# Point mutations in a minibinder against a bacterial DUF559 domain-containing protein

Target, a DUF559 domain-containing protein: MSALATRFLSLWKVAGGPELVAEHAFHPTRKWRFDFACKAARCAIELDGGAFLQFGGRHGRGMGMVKDCEKYRAAADLGWRIWRFTTKCITTEAVAMTAQSFRMAIKERKK

Starting minibinder, 65 residues: MKTPKEVAEEFLKEQGLEDNFKIEEVDGYVRFYAEAPKLIIKALVYKTKKGYPVLQIQFKAKDEQ

The two are predicted to dock like this:
Amino acid sequence: MSALATRFLSLWKVAGGPELVAEHAFHPTRKWRFDFACKAARCAIELDGGAFLQFGGRHGRGMGMVKDCEKYRAAADLGWRIWRFTTKCITTEAVAMTAQSFRMAIKERKK
Amino acid sequence: MKTPKEVAEEFLKEQGLEDNFKIEEVDGYVRFYAEAPKLIIKALVYKTKKGYPVLQIQFKAKDEQ
């Protein structure tokens, strides 16, 4: 397990995050995997998971980021919400926010 | 089913970010920007072909370029 994943999981445990499955395959035919997934929440974690989101394309122009991520669009069509972390954002603050969202998602799905 | 805007607002309320955000509706999806003490949050909520809203979030450190 990478140092990045080890750091994330340590922070996740401190934050009281729900159980995660590592390297979760989510697609029936493609080799895509999430770094971590919580099936009960239908929420996933991507560490160092690609380009920072741009509201107007690959670097802040147009439609690129909305359109270009085939993996994440396919995940969305299968009902998955995705949280993406840059290396610098694997922090107590960001992980705690994410753990709270996962807990809330579980609660919503149980209703 | 929740709308993309409702999903964005729910996230912001859930995280206590109700006073430090901007939401923008764009051509069938929502994008939003929010700030936490050391963190910038950029997010999209797509409306999928099936009508389900899907949240994508990316975190950025405030001192990161």

The site centred on a target strand, Arg81 to Phe85, which paired with the binder's fourth strand. Beside it lay a target helix bearing Glu93, Ala94, Met97 and Ser101, a second helix bearing Tyr72, Arg73 and Ala76, and a loop bearing Phe52, Leu53 and Phe55.

All structures and binding changes were computed predictions, and none was measured. Each mutation was made in the working design, the best binder up to that point.

## Arg31Tyr

Predicted affinity fell sharply following Arg31Tyr. In the binder's second strand, arginine had rested against target Phe55. The mutant could not be placed reliably on the target, suggesting that a rigid ring was a poor substitute for the long, cationic side chain.

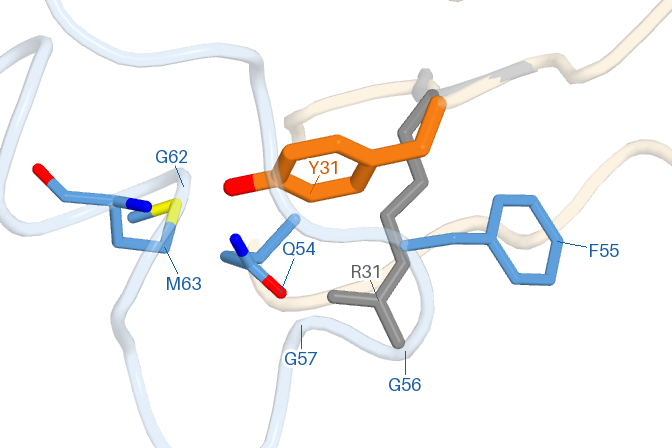
Arg31Tyr near target Phe55 and Gly56, with the old side chain gray, the new one orange and target residues blue. Throughout, dashed lines are the polar contacts of just the one model drawn; the description keeps to bonds found in a majority of the models.

## Ile57Val

Engineered into the starting design, Ile57Val tightened predicted binding. Both residues paired with the backbone of target Ile82 and Arg84 and packed against target Trp83. Binder Glu14 gained a hydrogen bond to the backbone of target Ser101, so the smaller, still β-branched side chain may have let the binder settle closer. This mutant became the working design.

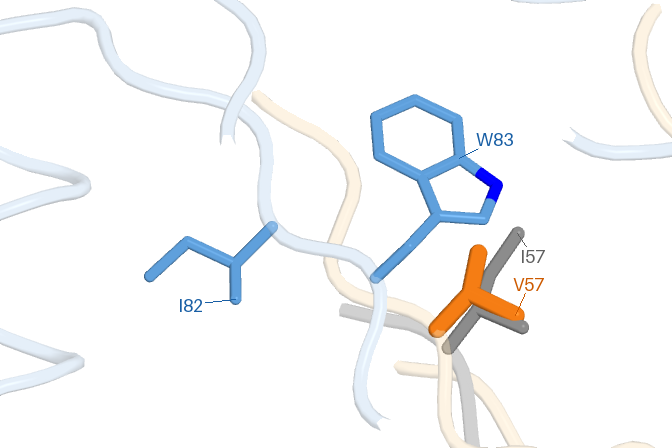
Ile57Val beside target Ile82 and Trp83.

## Gln56Val

The Gln56Val mutant was predicted to bind far more weakly than the working design. From the fourth strand, glutamine had hydrogen-bonded to the backbone of target Tyr72 and leaned on target Ile82. Valine, short and nonpolar, could not form that bond and only grazed Ile82, which probably explained the loss.

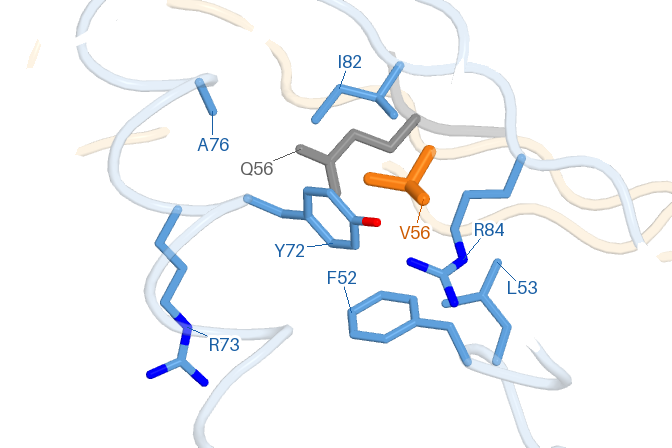
Gln56Val among target Tyr72, Ala76 and Ile82.

## Leu39Phe

Computed affinity decreased following Leu39Phe. The new ring in the third strand kept leucine's contacts with target Glu93 and Ala94 and also reached target Met97. However, binder Glu14 lost its hydrogen bonds to target Ser101, suggesting that the bulk shifted the binder. A new salt bridge from binder Asp63 to target Lys88 did not compensate.

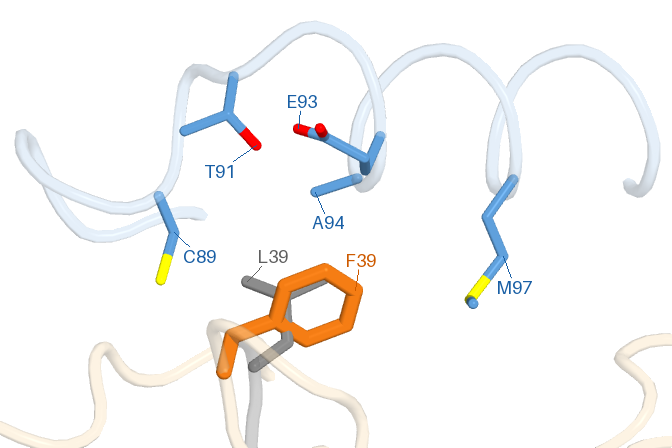
Leu39Phe against target Glu93, Ala94 and Met97.

## Leu39Arg

Introducing Leu39Arg greatly loosened modelled binding. Arginine left target Glu93 and Ala94 for target Cys89, and binder Glu14 lost contacts with target Gln100 and Ser101. Together with the phenylalanine result, this suggested a position suited to a medium-sized aliphatic side chain.

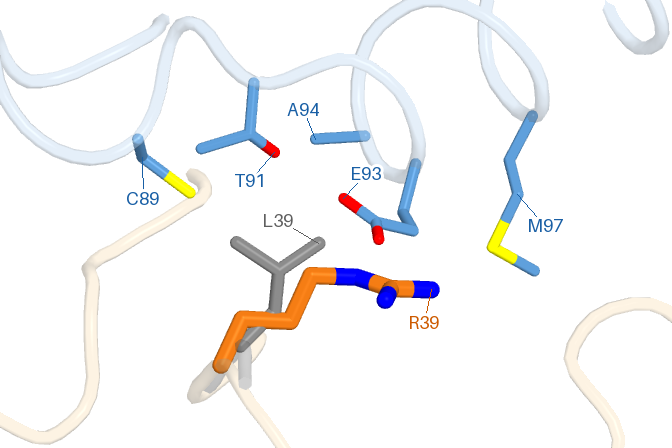
Leu39Arg near target Cys89, Glu93 and Ala94.

## Ala43Tyr

The Ala43Tyr mutant was expected to bind much more weakly. This third-strand alanine had only brushed target Phe55, and tyrosine made similarly faint contact with target Met97. Binder Glu14 again lost contacts with target Gln100 and Ser101, so the ring may have disturbed the packing around it.

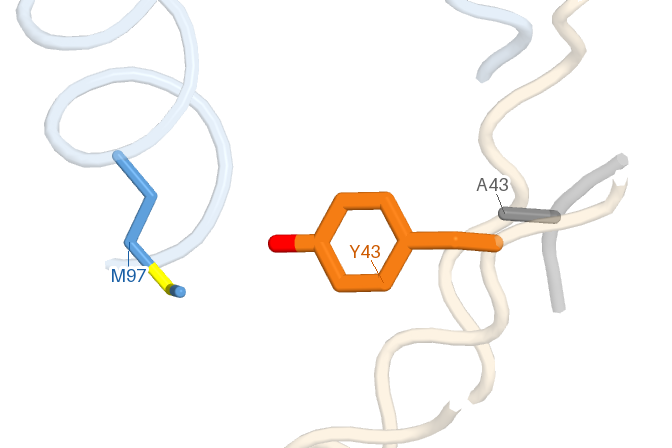
Ala43Tyr near target Met97.

## Lys42Arg

Predicted affinity was maintained following Lys42Arg. Lysine had extended from the third strand onto target Phe52, whereas arginine lightly touched target Phe55. Either long, basic residue appeared acceptable beside this aromatic loop, and the working design kept lysine.

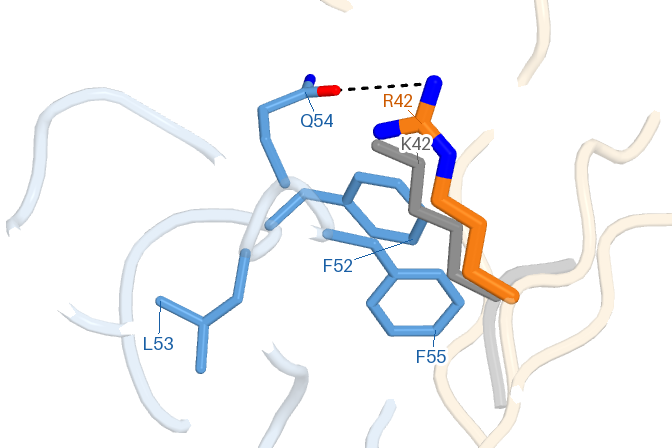
Lys42Arg beside target Phe52 and Phe55.

## Phe59Leu

The Phe59Leu mutation preserved predicted binding. In the fourth strand, phenylalanine had packed among target Trp83, Phe85, Cys89, Ala94 and Met97, of which leucine retained only Phe85. Backbone pairing, however, extended from target Arg84 to Thr86, and binder Leu39 reached Met97, perhaps offsetting the loss. Phenylalanine was retained.

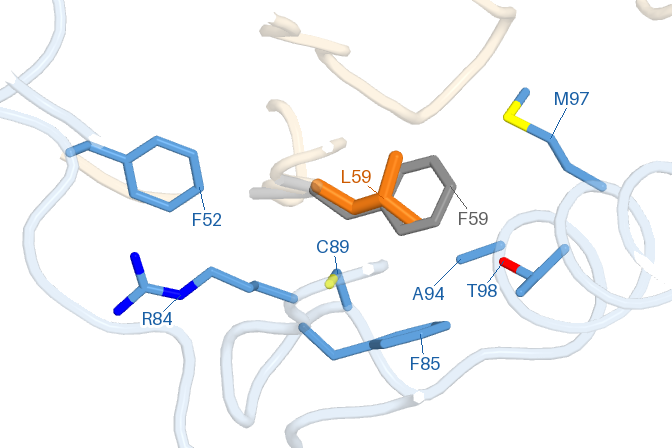
Phe59Leu among target Phe85, Cys89, Ala94 and Met97.

## Arg31Asp

The Arg31Asp mutant bound more weakly than the working design in the prediction. Aspartate gave up the contact with target Phe55 and scarcely reached target Gly57. Like tyrosine, it lacked the flexible, positively charged chain that probably suited the aromatic ring.

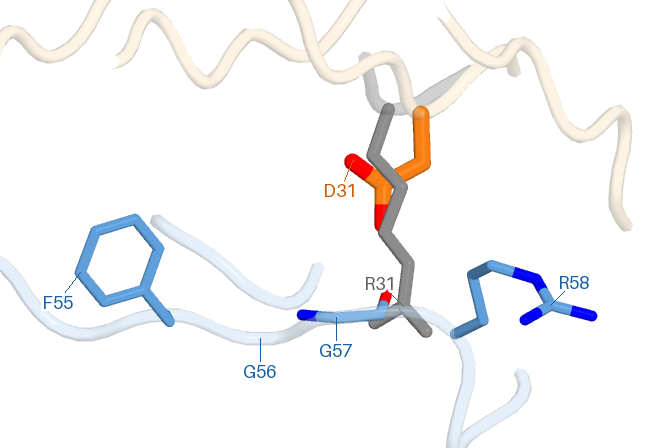
Arg31Asp near target Phe55 and Gly57.

## Leu17Ala

Modelled affinity dropped steeply following Leu17Ala. This loop leucine had made only marginal contact with target Met97, and alanine made no lasting contact. Binder Glu14 lost contacts with target Gln100 and Ser101, and binder Pro37 left target Glu93. Leucine may therefore have braced the parts of the binder facing this helix.

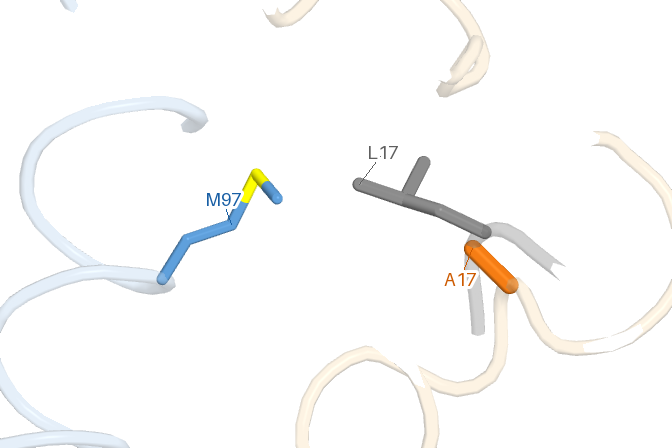
Leu17Ala near target Met97.

## Ala43Glu

Engineered into the working design, Ala43Glu severely weakened predicted binding. Alanine had been almost clear of the target, yet the mutant yielded no dependable complex. Since both a charged and an aromatic replacement were costly, the position probably had room only for a small residue.

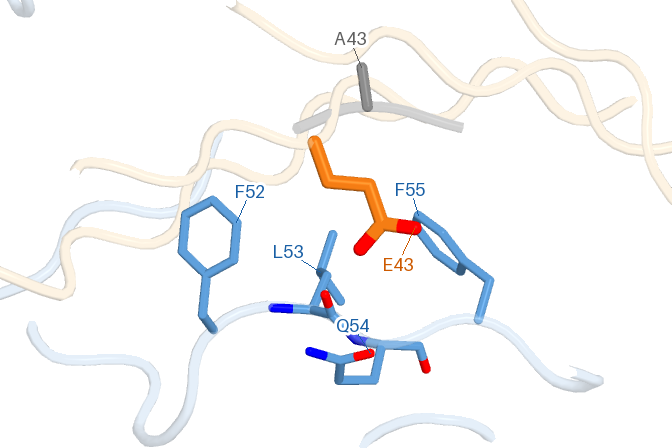
Ala43Glu overlaid on the earlier design's pose, near target Phe52 and Phe55.

## Ile41Gln

The Ile41Gln mutant was predicted to bind far more weakly. Isoleucine in the third strand had packed against target Met97, and with glutamine the binding mode became uncertain. A polar amide was probably ill suited to this hydrophobic contact.

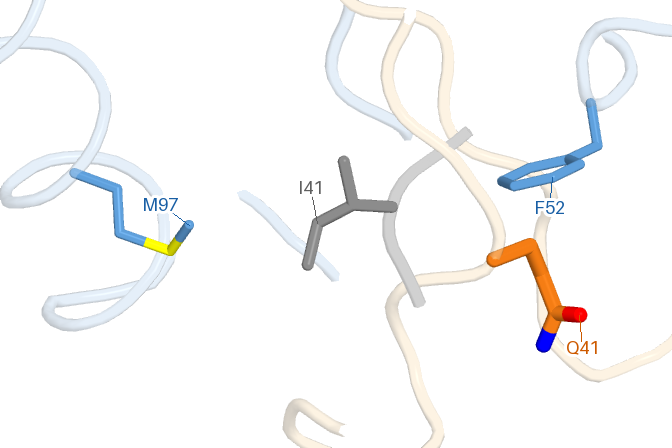
Ile41Gln overlaid on the earlier design's pose, near target Phe52 and Met97.

## Gln58Leu

Expected affinity decreased following Gln58Leu. This fourth-strand glutamine had hydrogen-bonded to the backbone of target Ala51 and Leu53 and packed against target Phe52, Leu53 and Arg84. Leucine contacted Phe52, Phe55 and Arg84 without those bonds, while binder Arg31 lost target Phe55 and binder Glu14 lost its bonds to target Ser101. A nonpolar group may have fitted poorly beside the loop backbone.

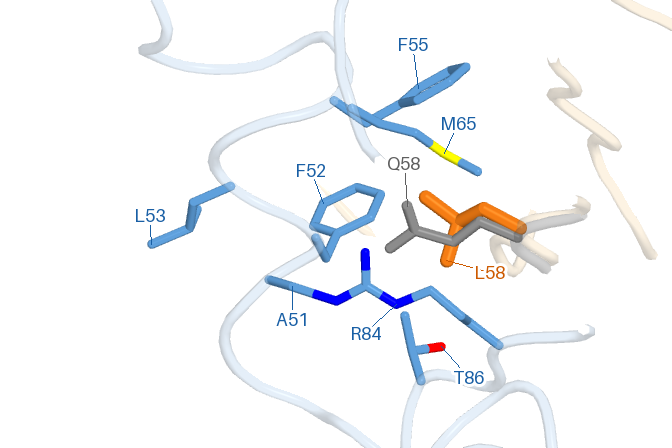
Gln58Leu among target Ala51, Phe52, Leu53 and Arg84.

## Phe11Gln

Introducing Phe11Gln greatly loosened computed binding, and no trustworthy complex emerged. This phenylalanine in the first helix had only skimmed target Trp83 and Ser101. Such light contacts did not explain the loss, and the ring may instead have supported the binder's own core.

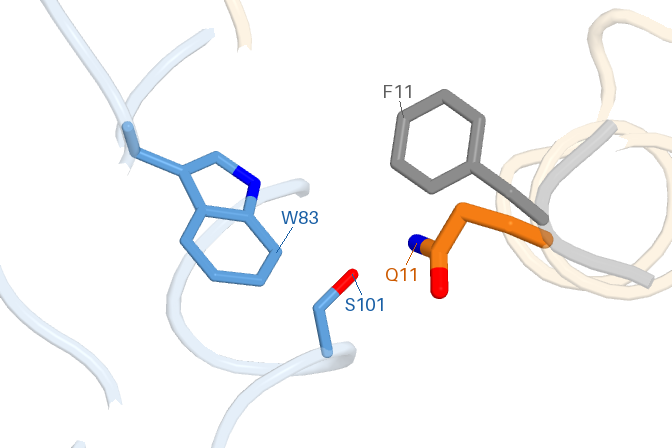
Phe11Gln overlaid on the earlier design's pose, near target Trp83 and Ser101.

## Gly28Asp

The Gly28Asp mutant was predicted to bind more strongly than the working design. Neither residue in this binder loop made persistent contact with the target, so contacts did not explain the gain. Aspartate often suits turns and might have steadied the loop. The mutation joined Ile57Val in the working design.

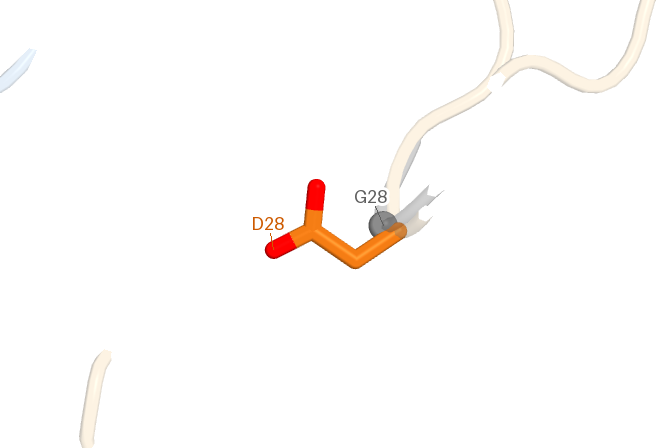
Gly28Asp, with no target residue close enough to be drawn.

## Gln56Val in the Asp28 background

Predicted affinity again fell sharply following Gln56Val. Glutamine's hydrogen bond to the backbone of target Tyr72 disappeared, as did its packing against Tyr72 and Ile82, and valine merely brushed target Leu53 and Ile82. The repeat supported a need for a longer, polar side chain here.

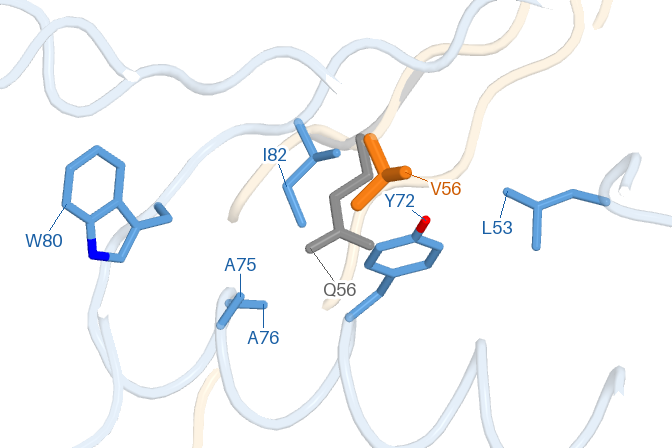
Gln56Val near target Leu53, Tyr72 and Ile82.

## Gln58Asn

The Gln58Asn mutation left modelled binding about unchanged. The shorter amide kept only the contact with target Arg84, and binder Gln56 stopped packing against target Tyr72 and Ile82. Glutamine's hydrogen bonds to the target loop therefore appeared dispensable, at least when the replacement stayed polar. The working design kept glutamine.

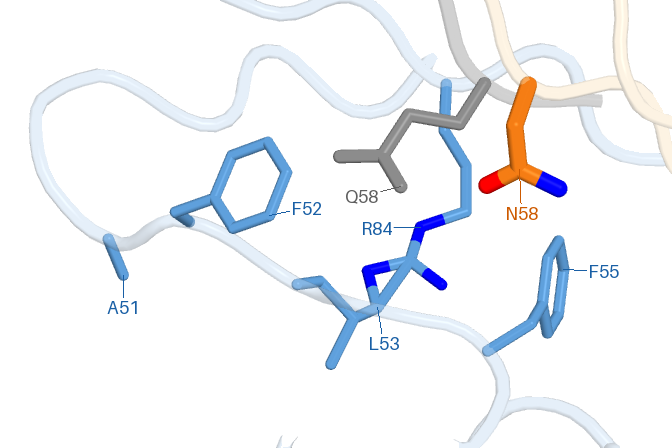
Gln58Asn near target Ala51, Leu53 and Arg84.

## Gln58Ile

The Gln58Ile mutant was computed to bind more weakly. Isoleucine contacted target Gln54 and Arg84 but left target Ala51, Phe52 and Leu53. As with leucine, binder Glu14 lost its hydrogen bonds to target Ser101. Across the replacements, polarity seemed to matter more than any particular loop contact.

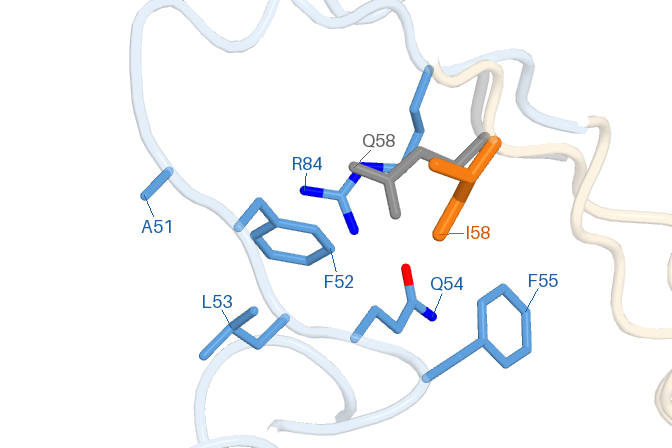
Gln58Ile near target Phe52, Gln54 and Arg84.

## Final design

The best design carried Ile57Val and Gly28Asp. It was predicted to bind far more strongly than the starting minibinder, with a confidently modelled interface.

Final sequence: MKTPKEVAEEFLKEQGLEDNFKIEEVDDYVRFYAEAPKLIIKALVYKTKKGYPVLQVQFKAKDEQ

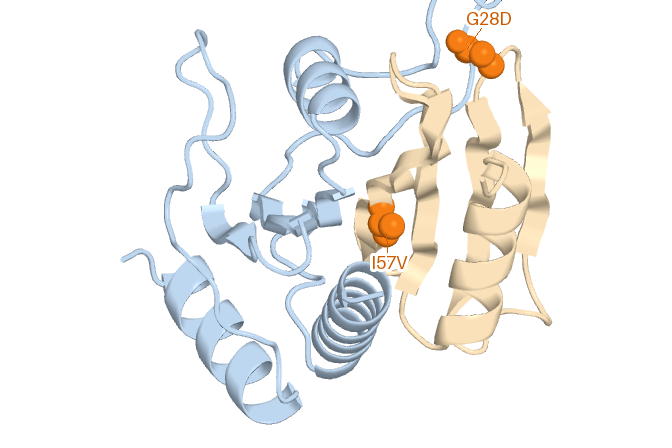
The final complex, with the target pale blue, the binder pale orange and the side chains that differ from the start shown as orange spheres.

## What the predictions favored

The interface rested on backbone pairing of binder residues 57 and 59 with target Ile82 and Arg84. The predictions favored valine over isoleucine at 57, against target Trp83, and accepted phenylalanine or leucine at 59. Along the target helix bearing Ala94 and Met97, they favored the aliphatic binder residues Leu39 and Ile41. Hydrogen bonding from binder Glu14 to target Ser101 often diminished as predicted binding weakened, although Glu14 itself was never mutated.

Elsewhere on the binder, the preferred residues were glutamine at 56, reaching the backbone of target Tyr72, and an amide at 58. Beside target Phe52 and Phe55, they were arginine at 31 and either lysine or arginine at 42. Binder Phe11, Leu17, Ala43 and Asp28 were also favored despite little or no target contact. The predictions argued against larger residues at 39 and 43, loss of hydrophobic bulk at 11, 17 and 41, nonpolar replacements at 56 and 58, and tyrosine or aspartate at 31.